Questions on a Minibinder for a Putative Gamma-Glutamylcyclotransferase from Spizellomyces

The target is a putative gamma-glutamylcyclotransferase from Spizellomyces, and the binder is a 63-residue minibinder.

Target sequence: MAIIAPAKVNAKPVSFDSPPRPIFCYGTLMSAAVYCKVVGTASAPLSKPATLVGYRRRQVRGATYPAITPATADDKVEGLVVHVETHDQVRLLDLFESDDYERQTVRVHLAGEAVDVDVYVWASGDNLLSKEDWDFEDFLQNRLQEWLRDKEVFGDRPEDDQQEHPHGHHFVTAARELDRLRNTNSA

Starting binder, the first parent: SEERREMIREQLEEVDEAIREAKEEREFEVAEADEDDDSPVQVVNEELFPLKYLKYLLGRMLQ

Folding the sequences together gives this model.
Amino acid sequence: MAIIAPAKVNAKPVSFDSPPRPIFCYGTLMSAAVYCKVVGTASAPLSKPATLVGYRRRQVRGATYPAITPATADDKVEGLVVHVETHDQVRLLDLFESDDYERQTVRVHLAGEAVDVDVYVWASGDNLLSKEDWDFEDFLQNRLQEWLRDKEVFGDRPEDDQQEHPHGHHFVTAARELDRLRNTNSA
Amino acid sequence: SEERREMIREQLEEVDEAIREAKEEREFEVAEADEDDDSPVQVVNEELFPLKYLKYLLGRMLQ
Repeated sequence: MAIIAPAKVNAKPVSFDSPPRPIFCYGTLMSAAVYCKVVGTASAPLSKPATLVGYRRRQVRGATYPAITPATADDKVEGLVVHVETHDQVRLLDLFESDDYERQTVRVHLAGEAVDVDVYVWASGDNLLSKEDWDFEDFLQNRLQEWLRDKEVFGDRPEDDQQEHPHGHHFVTAARELDRLRNTNSA
Repeated sequence: SEERREMIREQLEEVDEAIREAKEEREFEVAEADEDDDSPVQVVNEELFPLKYLKYLLGRMLQ
């Protein structure tokens, strides 16, 4: 079914009979809690710290999440190489990232070794990216818990609840936008 | 059931269209916005994120 616009794929081919290539996570997916919710698993994935050289991690303008773009040989991004268990998990990651990103194969340095991995690179134009670097520690300290709280309450009870639930507003907004387009309520 | 999956596919088509329309609006706002003022782009991105998440949830239900 080709009705969904997932991340564009520009990665080295891999057989469905082989495990998927690991993915270099540099943003919100570095949180095991976020990753597990996206791929639908209970246990944190196997991961190792790694460095991607030649890229810069920037904040997406008007958003709280990052993207990377090619940069100079002096630029680098610290992140995690995550071992993805199944090709369905890759499909879910592609859906989550959407076509604002392109999944590409790159080499990262992992414990002194060069390893081929896939990574999501920004694909929606440089003018949507801030000149500011994205702050992962700020995300962990100040935004992650709001994100995790709100993703568990989608659709069951659309409520004008407490103003202390900003991510709840996101899910209510999504349901309302869908209803507006369909002229209907829930699905 | 197959009826449930077909309904989900129809919802996904509507969500995809909403996302495409929002991205077109975002391109328009970025072309007109001052680089020092992200407010118009922020409004569109705040609408886009829930739609992308809804698309992800619906896509997951088709597994």

Every structure and every binding outcome described here is computed, not measured in a laboratory.

Problem: Two substitutions go into helix 2 of the binder, Leu54 to Phe and Lys55 to Val. The parent has no reliably modelled position on the target, so the contacts of the old residues are unknown. True or false: this variant is predicted to bind the target less tightly than the parent does.

Solution: True; predicted binding is weaker, and the parent stays. The variant has no reliable modelled position either, so the contacts cannot explain the result.

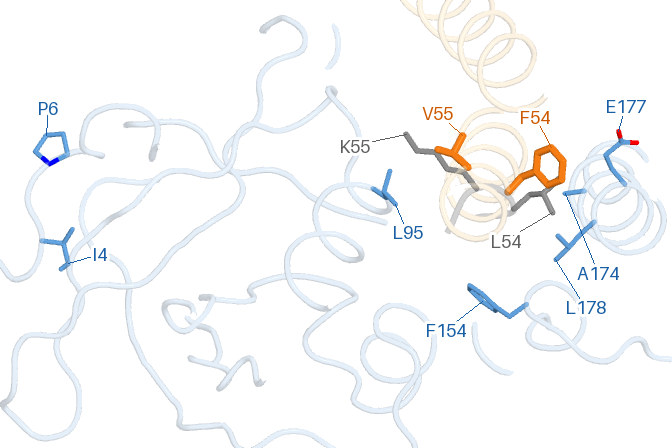
Close-up of Leu54 to Phe and Lys55 to Val, with the old side chains gray, the new ones orange and the target's residues, including Leu95, Phe154 and Leu178, blue. Each close-up shows one of several predicted models, with close polar atoms joined by dashes; the discussion ignores those that don't recur across predictions.

Problem: Gln63, the binder's last residue, lies in a loop, and its contacts are also unknown. The substitution is Gln63 to Met. Is it something to regret ordering, binding-wise?

Solution: No; the prediction is a large improvement, and this variant becomes the parent. The binder now has a modelled position in which Met63 rests against the target's Asp88, Arg91 and Leu92. A likely reason is that a flexible, nonpolar side chain suits Leu92 and the carbon chain of Arg91.

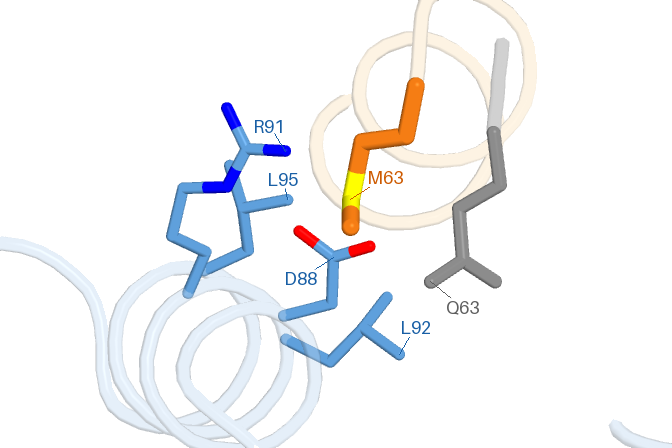
Close-up of Gln63 to Met beside the target's Asp88, Arg91, Leu92 and Leu95.

Problem: Gln11 in helix 1 has no steady contact with the target, while Met63 lies on Asp88, Arg91 and Leu92. The step combines Gln11 to Glu with Met63 to Arg. Assuming the variant were built, would it be expected to beat the parent?

Solution: Probably not; predicted binding is worse, and the parent stays. Arg63 gains a salt bridge with the target's Asp88 but sits near Arg91, which is also positive, and Glu11 comes close to the negative Glu177. The binder shifts, and the backbone of Gly59 hydrogen-bonds to Arg91. Repulsion between like charges may outweigh the new bonds, though the two substitutions cannot be separated.

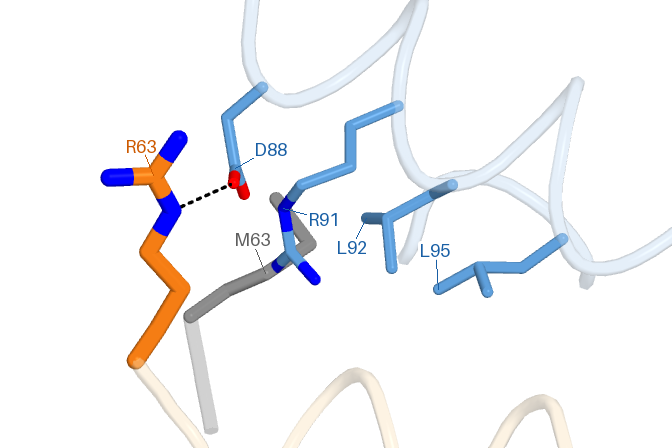
Close-up of Met63 to Arg beside the target's Asp88, Arg91, Leu92 and Leu95.

Problem: In helix 2, Asp38 forms a salt bridge with the target's Arg61, and Leu51 rests against Glu177. The substitutions are Asp38 to Glu and Leu51 to Gln. True or false: the variant is predicted to bind less tightly than the parent.

Solution: True, and by a large margin; the parent stays. The model no longer places the binder reliably, so there are no new contacts to read. Since Glu keeps the charge of Asp, the loss of a nonpolar side chain at 51 is the likelier cause, but this remains a guess.

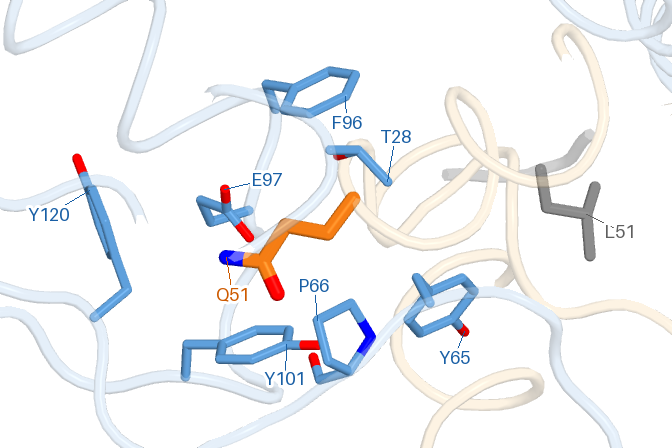
Close-up of Leu51 to Gln, with the variant laid onto the earlier design's pose, near the target's Tyr65, Phe96 and Tyr101.

Problem: Both substitutions fall in helix 1. Ala18 has no steady contact with the target, and Val30 lies against Asn127 and Leu128. They become Ala18 to Glu and Val30 to Ala. Is this pair something to regret ordering?

Solution: No; predicted binding improves, and the variant becomes the parent. Glu18 still has no steady contact, and Ala30 makes only light ones, with Arg61, Asn127 and Leu128. The binder shifts, however, bringing Tyr53 onto the target's Phe171, and Leu57 and Met61 onto Leu178. The smaller side chain at 30 may permit that shift, but the credit cannot be divided.

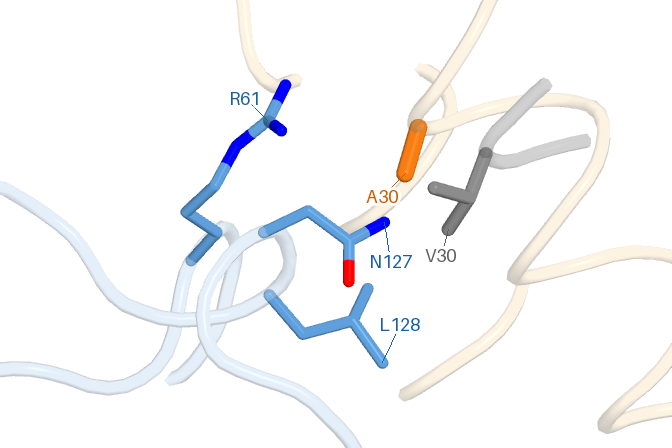
Close-up of Val30 to Ala beside the target's Arg61, Asn127 and Leu128.

Problem: In helix 2, Gln42 rests on the target's Gly62, and Gly59 lightly meets Leu95. The substitutions are Gln42 to Arg and Gly59 to Val. Assuming the variant were built, would it be expected to beat the parent?

Solution: Probably not; it is predicted to fall short, and the parent stays. Arg42 keeps Gly62, Val59 meets Leu95 more fully, and Lys52 gains a hydrogen bond to Ser98. Yet Leu54 loses Ala174, Tyr56 loses Phe96, and Leu57 trades Leu178 for Ala174. The extra bulk at 59 may disturb these neighbors.

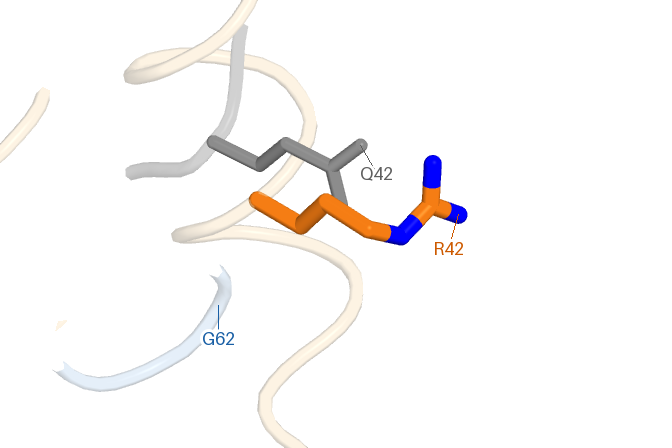
Close-up of Gln42 to Arg beside the target's Gly62.

Problem: Lys23 in helix 1 forms salt bridges with the target's Asp99 and Asp100, and Met63 lies on Asp88, Arg91 and Leu92. The substitutions are Lys23 to Asn and Met63 to Ala. True or false: the variant is predicted to bind less tightly than the parent.

Solution: True; predicted binding is weaker, and the parent stays. Asn23 makes only slight contact with Asp100, and Ala63 only slight contact with Asp88 and Arg91, although the backbone of Gly59 now hydrogen-bonds to Arg91. Lost charge pairing and lost nonpolar surface could each contribute.

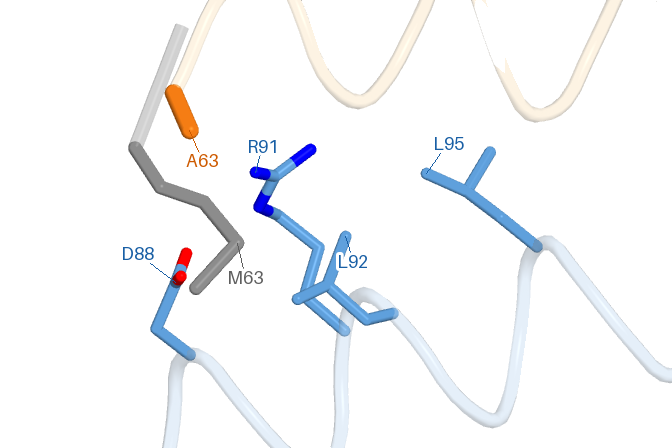
Close-up of Met63 to Ala beside the target's Asp88, Arg91, Leu92 and Leu95.

Problem: Met7, near the start of helix 1, rests on the target's Leu181. The substitution is Met7 to Arg. Is it something to regret ordering?

Solution: Not really; predicted binding is about the same, and the parent stays. Arg7 has only light contact with Leu181 and Thr184. The position seems to contribute little, since giving up a nonpolar contact there costs nothing noticeable.

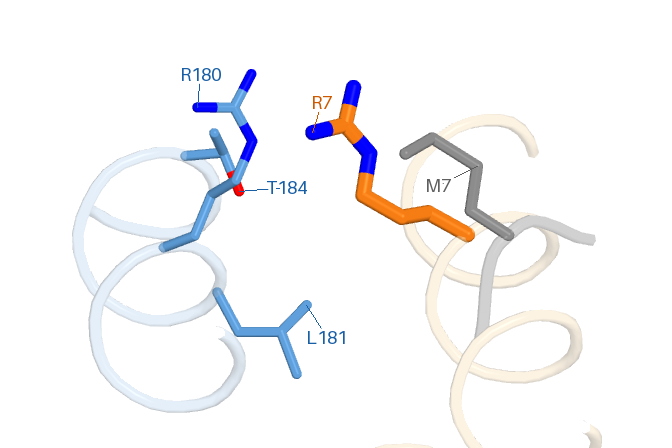
Close-up of Met7 to Arg beside the target's Arg180, Leu181 and Thr184.

Problem: Asp38 in helix 2 lies against the target's Arg61 and forms a salt bridge with it. This time the only substitution is Asp38 to Ser. Assuming the variant were built, would it be expected to beat the parent?

Solution: Probably not; the two are predicted to be about even, and the parent stays. Ser38 touches Arg61 and Gly62 only lightly, and Leu57 loses Leu178. In exchange, the backbones of Asp34 and Asp37 hydrogen-bond to Arg61, and Glu35 forms a salt bridge with the target's Lys131. These new polar contacts may make up for the lost one.

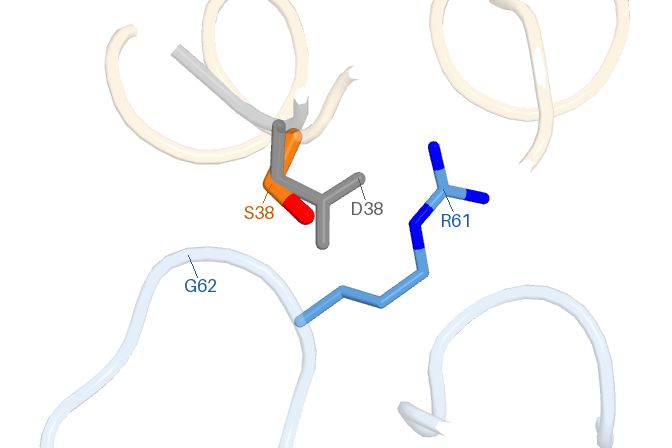
Close-up of Asp38 to Ser beside the target's Arg61 and Gly62.

Problem: Asp34, in the loop between the helices, lightly meets the target's Arg61, and Arg60 in helix 2 lies along Leu92. The substitutions are Asp34 to Glu and Arg60 to Leu. True or false: the variant is predicted to bind less tightly than the parent.

Solution: True, and by a large margin; the parent stays. Glu34 has no steady contact, and Leu60 only grazes Leu92 and Leu95, while Leu57 gains Ala174. The shorter Leu may simply cover less of Leu92 than Arg does, but that hardly accounts for so large a drop.

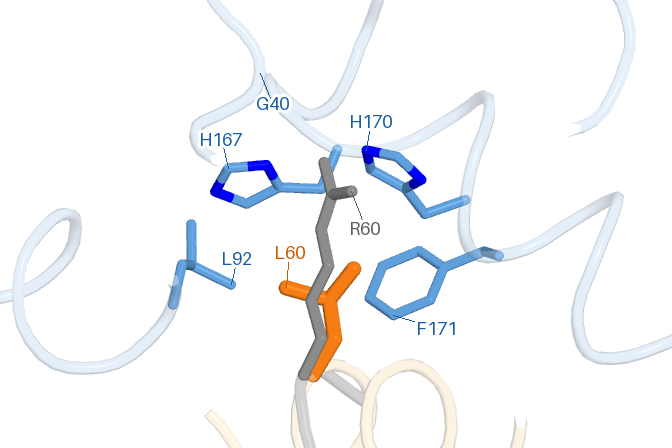
Close-up of Arg60 to Leu near the target's Leu92, His167, His170 and Phe171.

Problem: Met63, in the final loop, still covers the target's Asp88, Arg91 and Leu92. The substitution is Met63 to Ile. Is it something to regret ordering?

Solution: Not really; predicted binding is about the same, and the parent stays. Ile63 keeps all three contacts, although Tyr53 loses Phe171. Ile is also nonpolar and similar in size, which probably explains the tie.

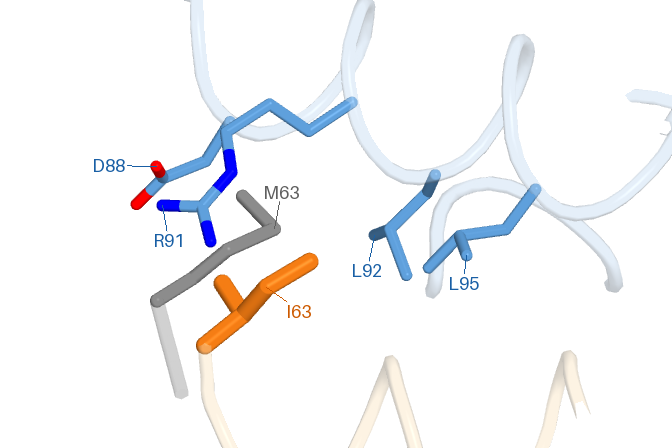
Close-up of Met63 to Ile beside the target's Asp88, Arg91, Leu92 and Leu95.

Problem: Tyr56 in helix 2 lies among the target's Val38, Leu92, Leu95 and Phe96, and its side chain hydrogen-bonds to the backbone of Val38. The substitution is Tyr56 to Gln. Assuming the variant were built, would it be expected to beat the parent?

Solution: Probably not; predicted binding is worse, and the parent stays. Gln56 keeps the hydrogen bond but, of the nonpolar neighbors, holds only Leu95, and Leu57 loses Leu178. The likely reason is that the pocket favors a broad aromatic ring over a small polar side chain.

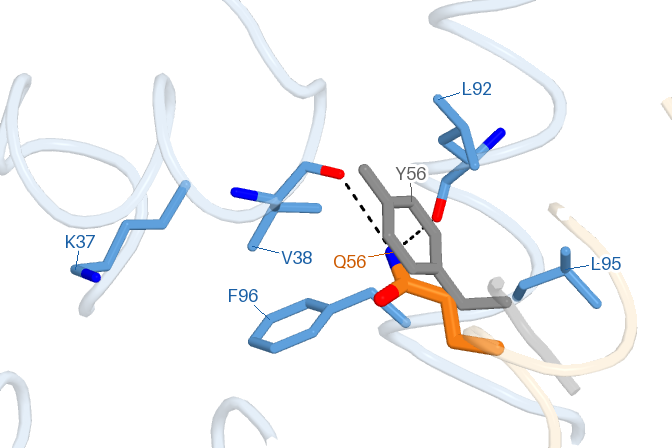
Close-up of Tyr56 to Gln beside the target's Lys37, Val38, Leu92, Leu95 and Phe96.

Problem: Ala33, in the loop between the helices, lightly meets the target's Arg61, and Asp38 forms its salt bridge with the same residue. The substitutions are Ala33 to Gly and Asp38 to Val. True or false: the variant is predicted to bind less tightly than the parent.

Solution: True, and by a large margin; the parent stays. Gly33 has no steady contact, and Val38 touches Arg61 without a salt bridge. Leu12 and Lys55 now meet the target's Ile4, and Phe49 meets Trp147. Losing the salt bridge is not enough of an explanation, because Ser38 lost it too and came out even.

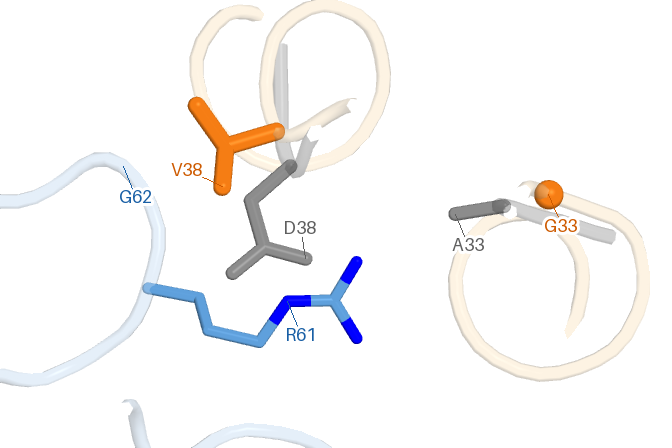
Close-up of Asp38 to Val and Ala33 to Gly, with the old binder laid onto the new pose, beside the target's Arg61 and Gly62.

Problem: Gln11 in helix 1 now lightly touches the target's Glu177, Arg180 and Leu181, and Met61 in helix 2 rests on Leu178. The substitutions are Gln11 to Leu and Met61 to Leu. Is this pair something to regret ordering?

Solution: Not really; predicted binding is about the same, and the parent stays. Leu11 has no steady contact, Leu61 covers Leu178 and Arg182, and Glu35 gains a salt bridge with Lys131. One nonpolar side chain probably stands in well for another at 61.

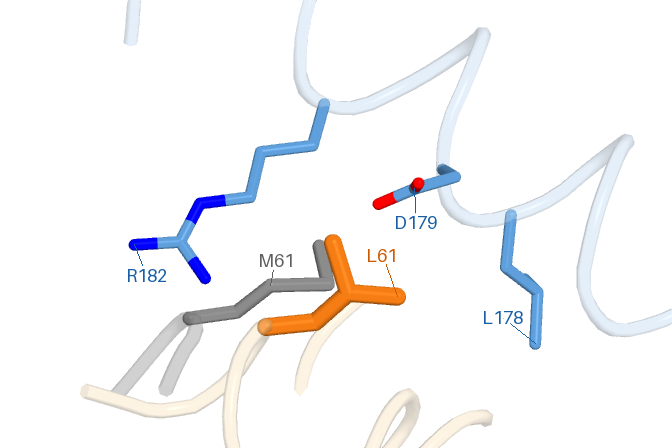
Close-up of Met61 to Leu beside the target's Leu178, Asp179 and Arg182.

Problem: In helix 2, Gln42 rests on the target's Gly62 and Met61 on Leu178. The substitutions are Gln42 to Phe and Met61 to Lys. Assuming the variant were built, would it be expected to beat the parent?

Solution: Probably not; it is predicted to fall short, and the parent stays. Phe42 keeps Gly62, but Lys61 has no steady contact. A charged side chain is likely a poor replacement for a nonpolar one beside Leu178, though the pair is not separated.

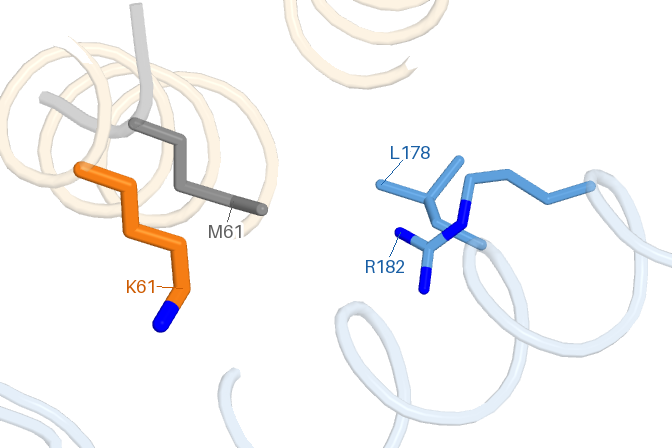
Close-up of Met61 to Lys beside the target's Leu178 and Arg182.

Problem: Glu35, in the loop between the helices, has no steady contact with the target, and Leu57 in helix 2 rests on Leu178. The substitutions are Glu35 to Pro and Leu57 to His. True or false: the variant is predicted to bind less tightly than the parent.

Solution: False; it is predicted to bind more tightly, and it becomes the parent. Pro35 still has no steady contact, and His57 keeps Leu178. Ala30 now rests on Leu128, Phe49 on His167 and Tyr53 on Leu178, while Met61 loses Leu178. The aromatic ring of His may suit this surface, but either substitution could be responsible.

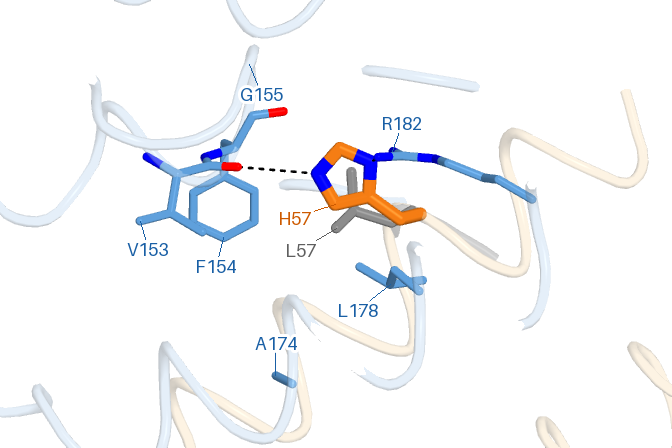
Close-up of Leu57 to His near the target's Val153, Phe154, Ala174, Leu178 and Arg182.

Problem: Leu51 in helix 2 has no steady contact with the target in the new parent, and His57 rests on Leu178. The substitutions are Leu51 to Ala and His57 to Leu. Is this pair something to regret ordering?

Solution: Probably; predicted binding gets much worse, and the parent stays. Ala51 has no steady contact, Leu57 keeps Leu178, Met61 regains it and Tyr53 loses it. These changes are too small to explain the size of the drop.

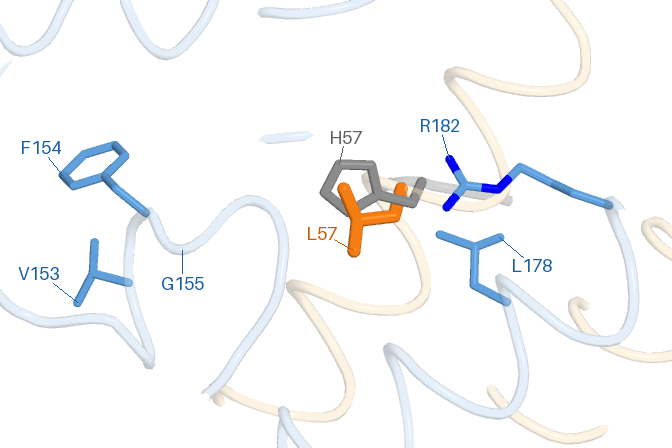
Close-up of His57 to Leu near the target's Val153, Phe154, Leu178 and Arg182.

Problem: Tyr53 in helix 2 lies on the target's Val153, Phe154 and Leu178. The substitution is Tyr53 to Ser. Assuming the variant were built, would it be expected to beat the parent?

Solution: Probably not; the two are predicted to be about even, and the parent stays. The Ser53 side chain hydrogen-bonds to the backbone of Glu152, but Phe49 loses His167 and Phe171, and Leu58 loses Leu178. The new hydrogen bond may offset part of this; the contacts alone do not explain the tie.

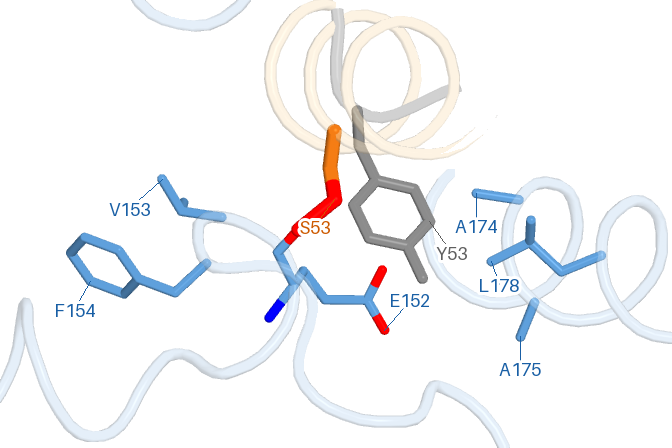
Close-up of Tyr53 to Ser beside the target's Glu152, Val153, Phe154 and Leu178.

The overall best is therefore the parent that carries Ala18 to Glu, Val30 to Ala, Glu35 to Pro, Leu57 to His and Gln63 to Met, with a large predicted gain over the starting binder.

Final binder: SEERREMIREQLEEVDEEIREAKEEREFEAAEADPDDDSPVQVVNEELFPLKYLKYHLGRMLM

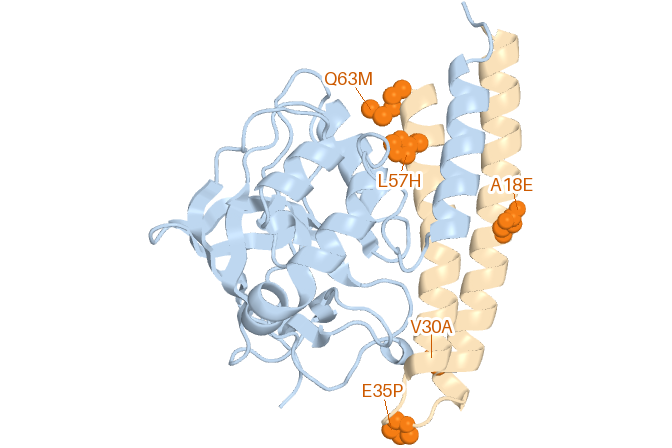
The whole final complex, with the target pale blue, the binder pale orange and the side chains that differ from the start shown as orange spheres.

What does this target want from a binder? The predictions favor a helix 2 that lays nonpolar and aromatic side chains on the target's helices. Position 56 has the clearest case: an aromatic Tyr among Val38, Leu92, Leu95 and Phe96 is favored over Gln. Position 63 favors a mid-sized nonpolar side chain, Met or Ile, against Arg91 and Leu92; Ala and Arg each came out worse, though always with a second substitution. Position 61 accepts Met or Leu, while Lys fared worse in a pair. Leu51 and Arg60 look worth keeping, but they too were changed only in pairs. At 57, His and Leu both reach Leu178, and which is better remains unsettled.

Charge matters at the edges. In the final model, Lys23 and Arg26 pair with the target's acidic Asp100, and Lys23 with Asp99 as well, so positive side chains suit that spot. Asp38 pairs with Arg61, yet Ser does as well there. Positions 7 and 53 also tolerate change. The predictions advise caution with negative charge near Glu177, with positive charge near Arg91, and with added bulk at Gly59, although none of these was tested alone.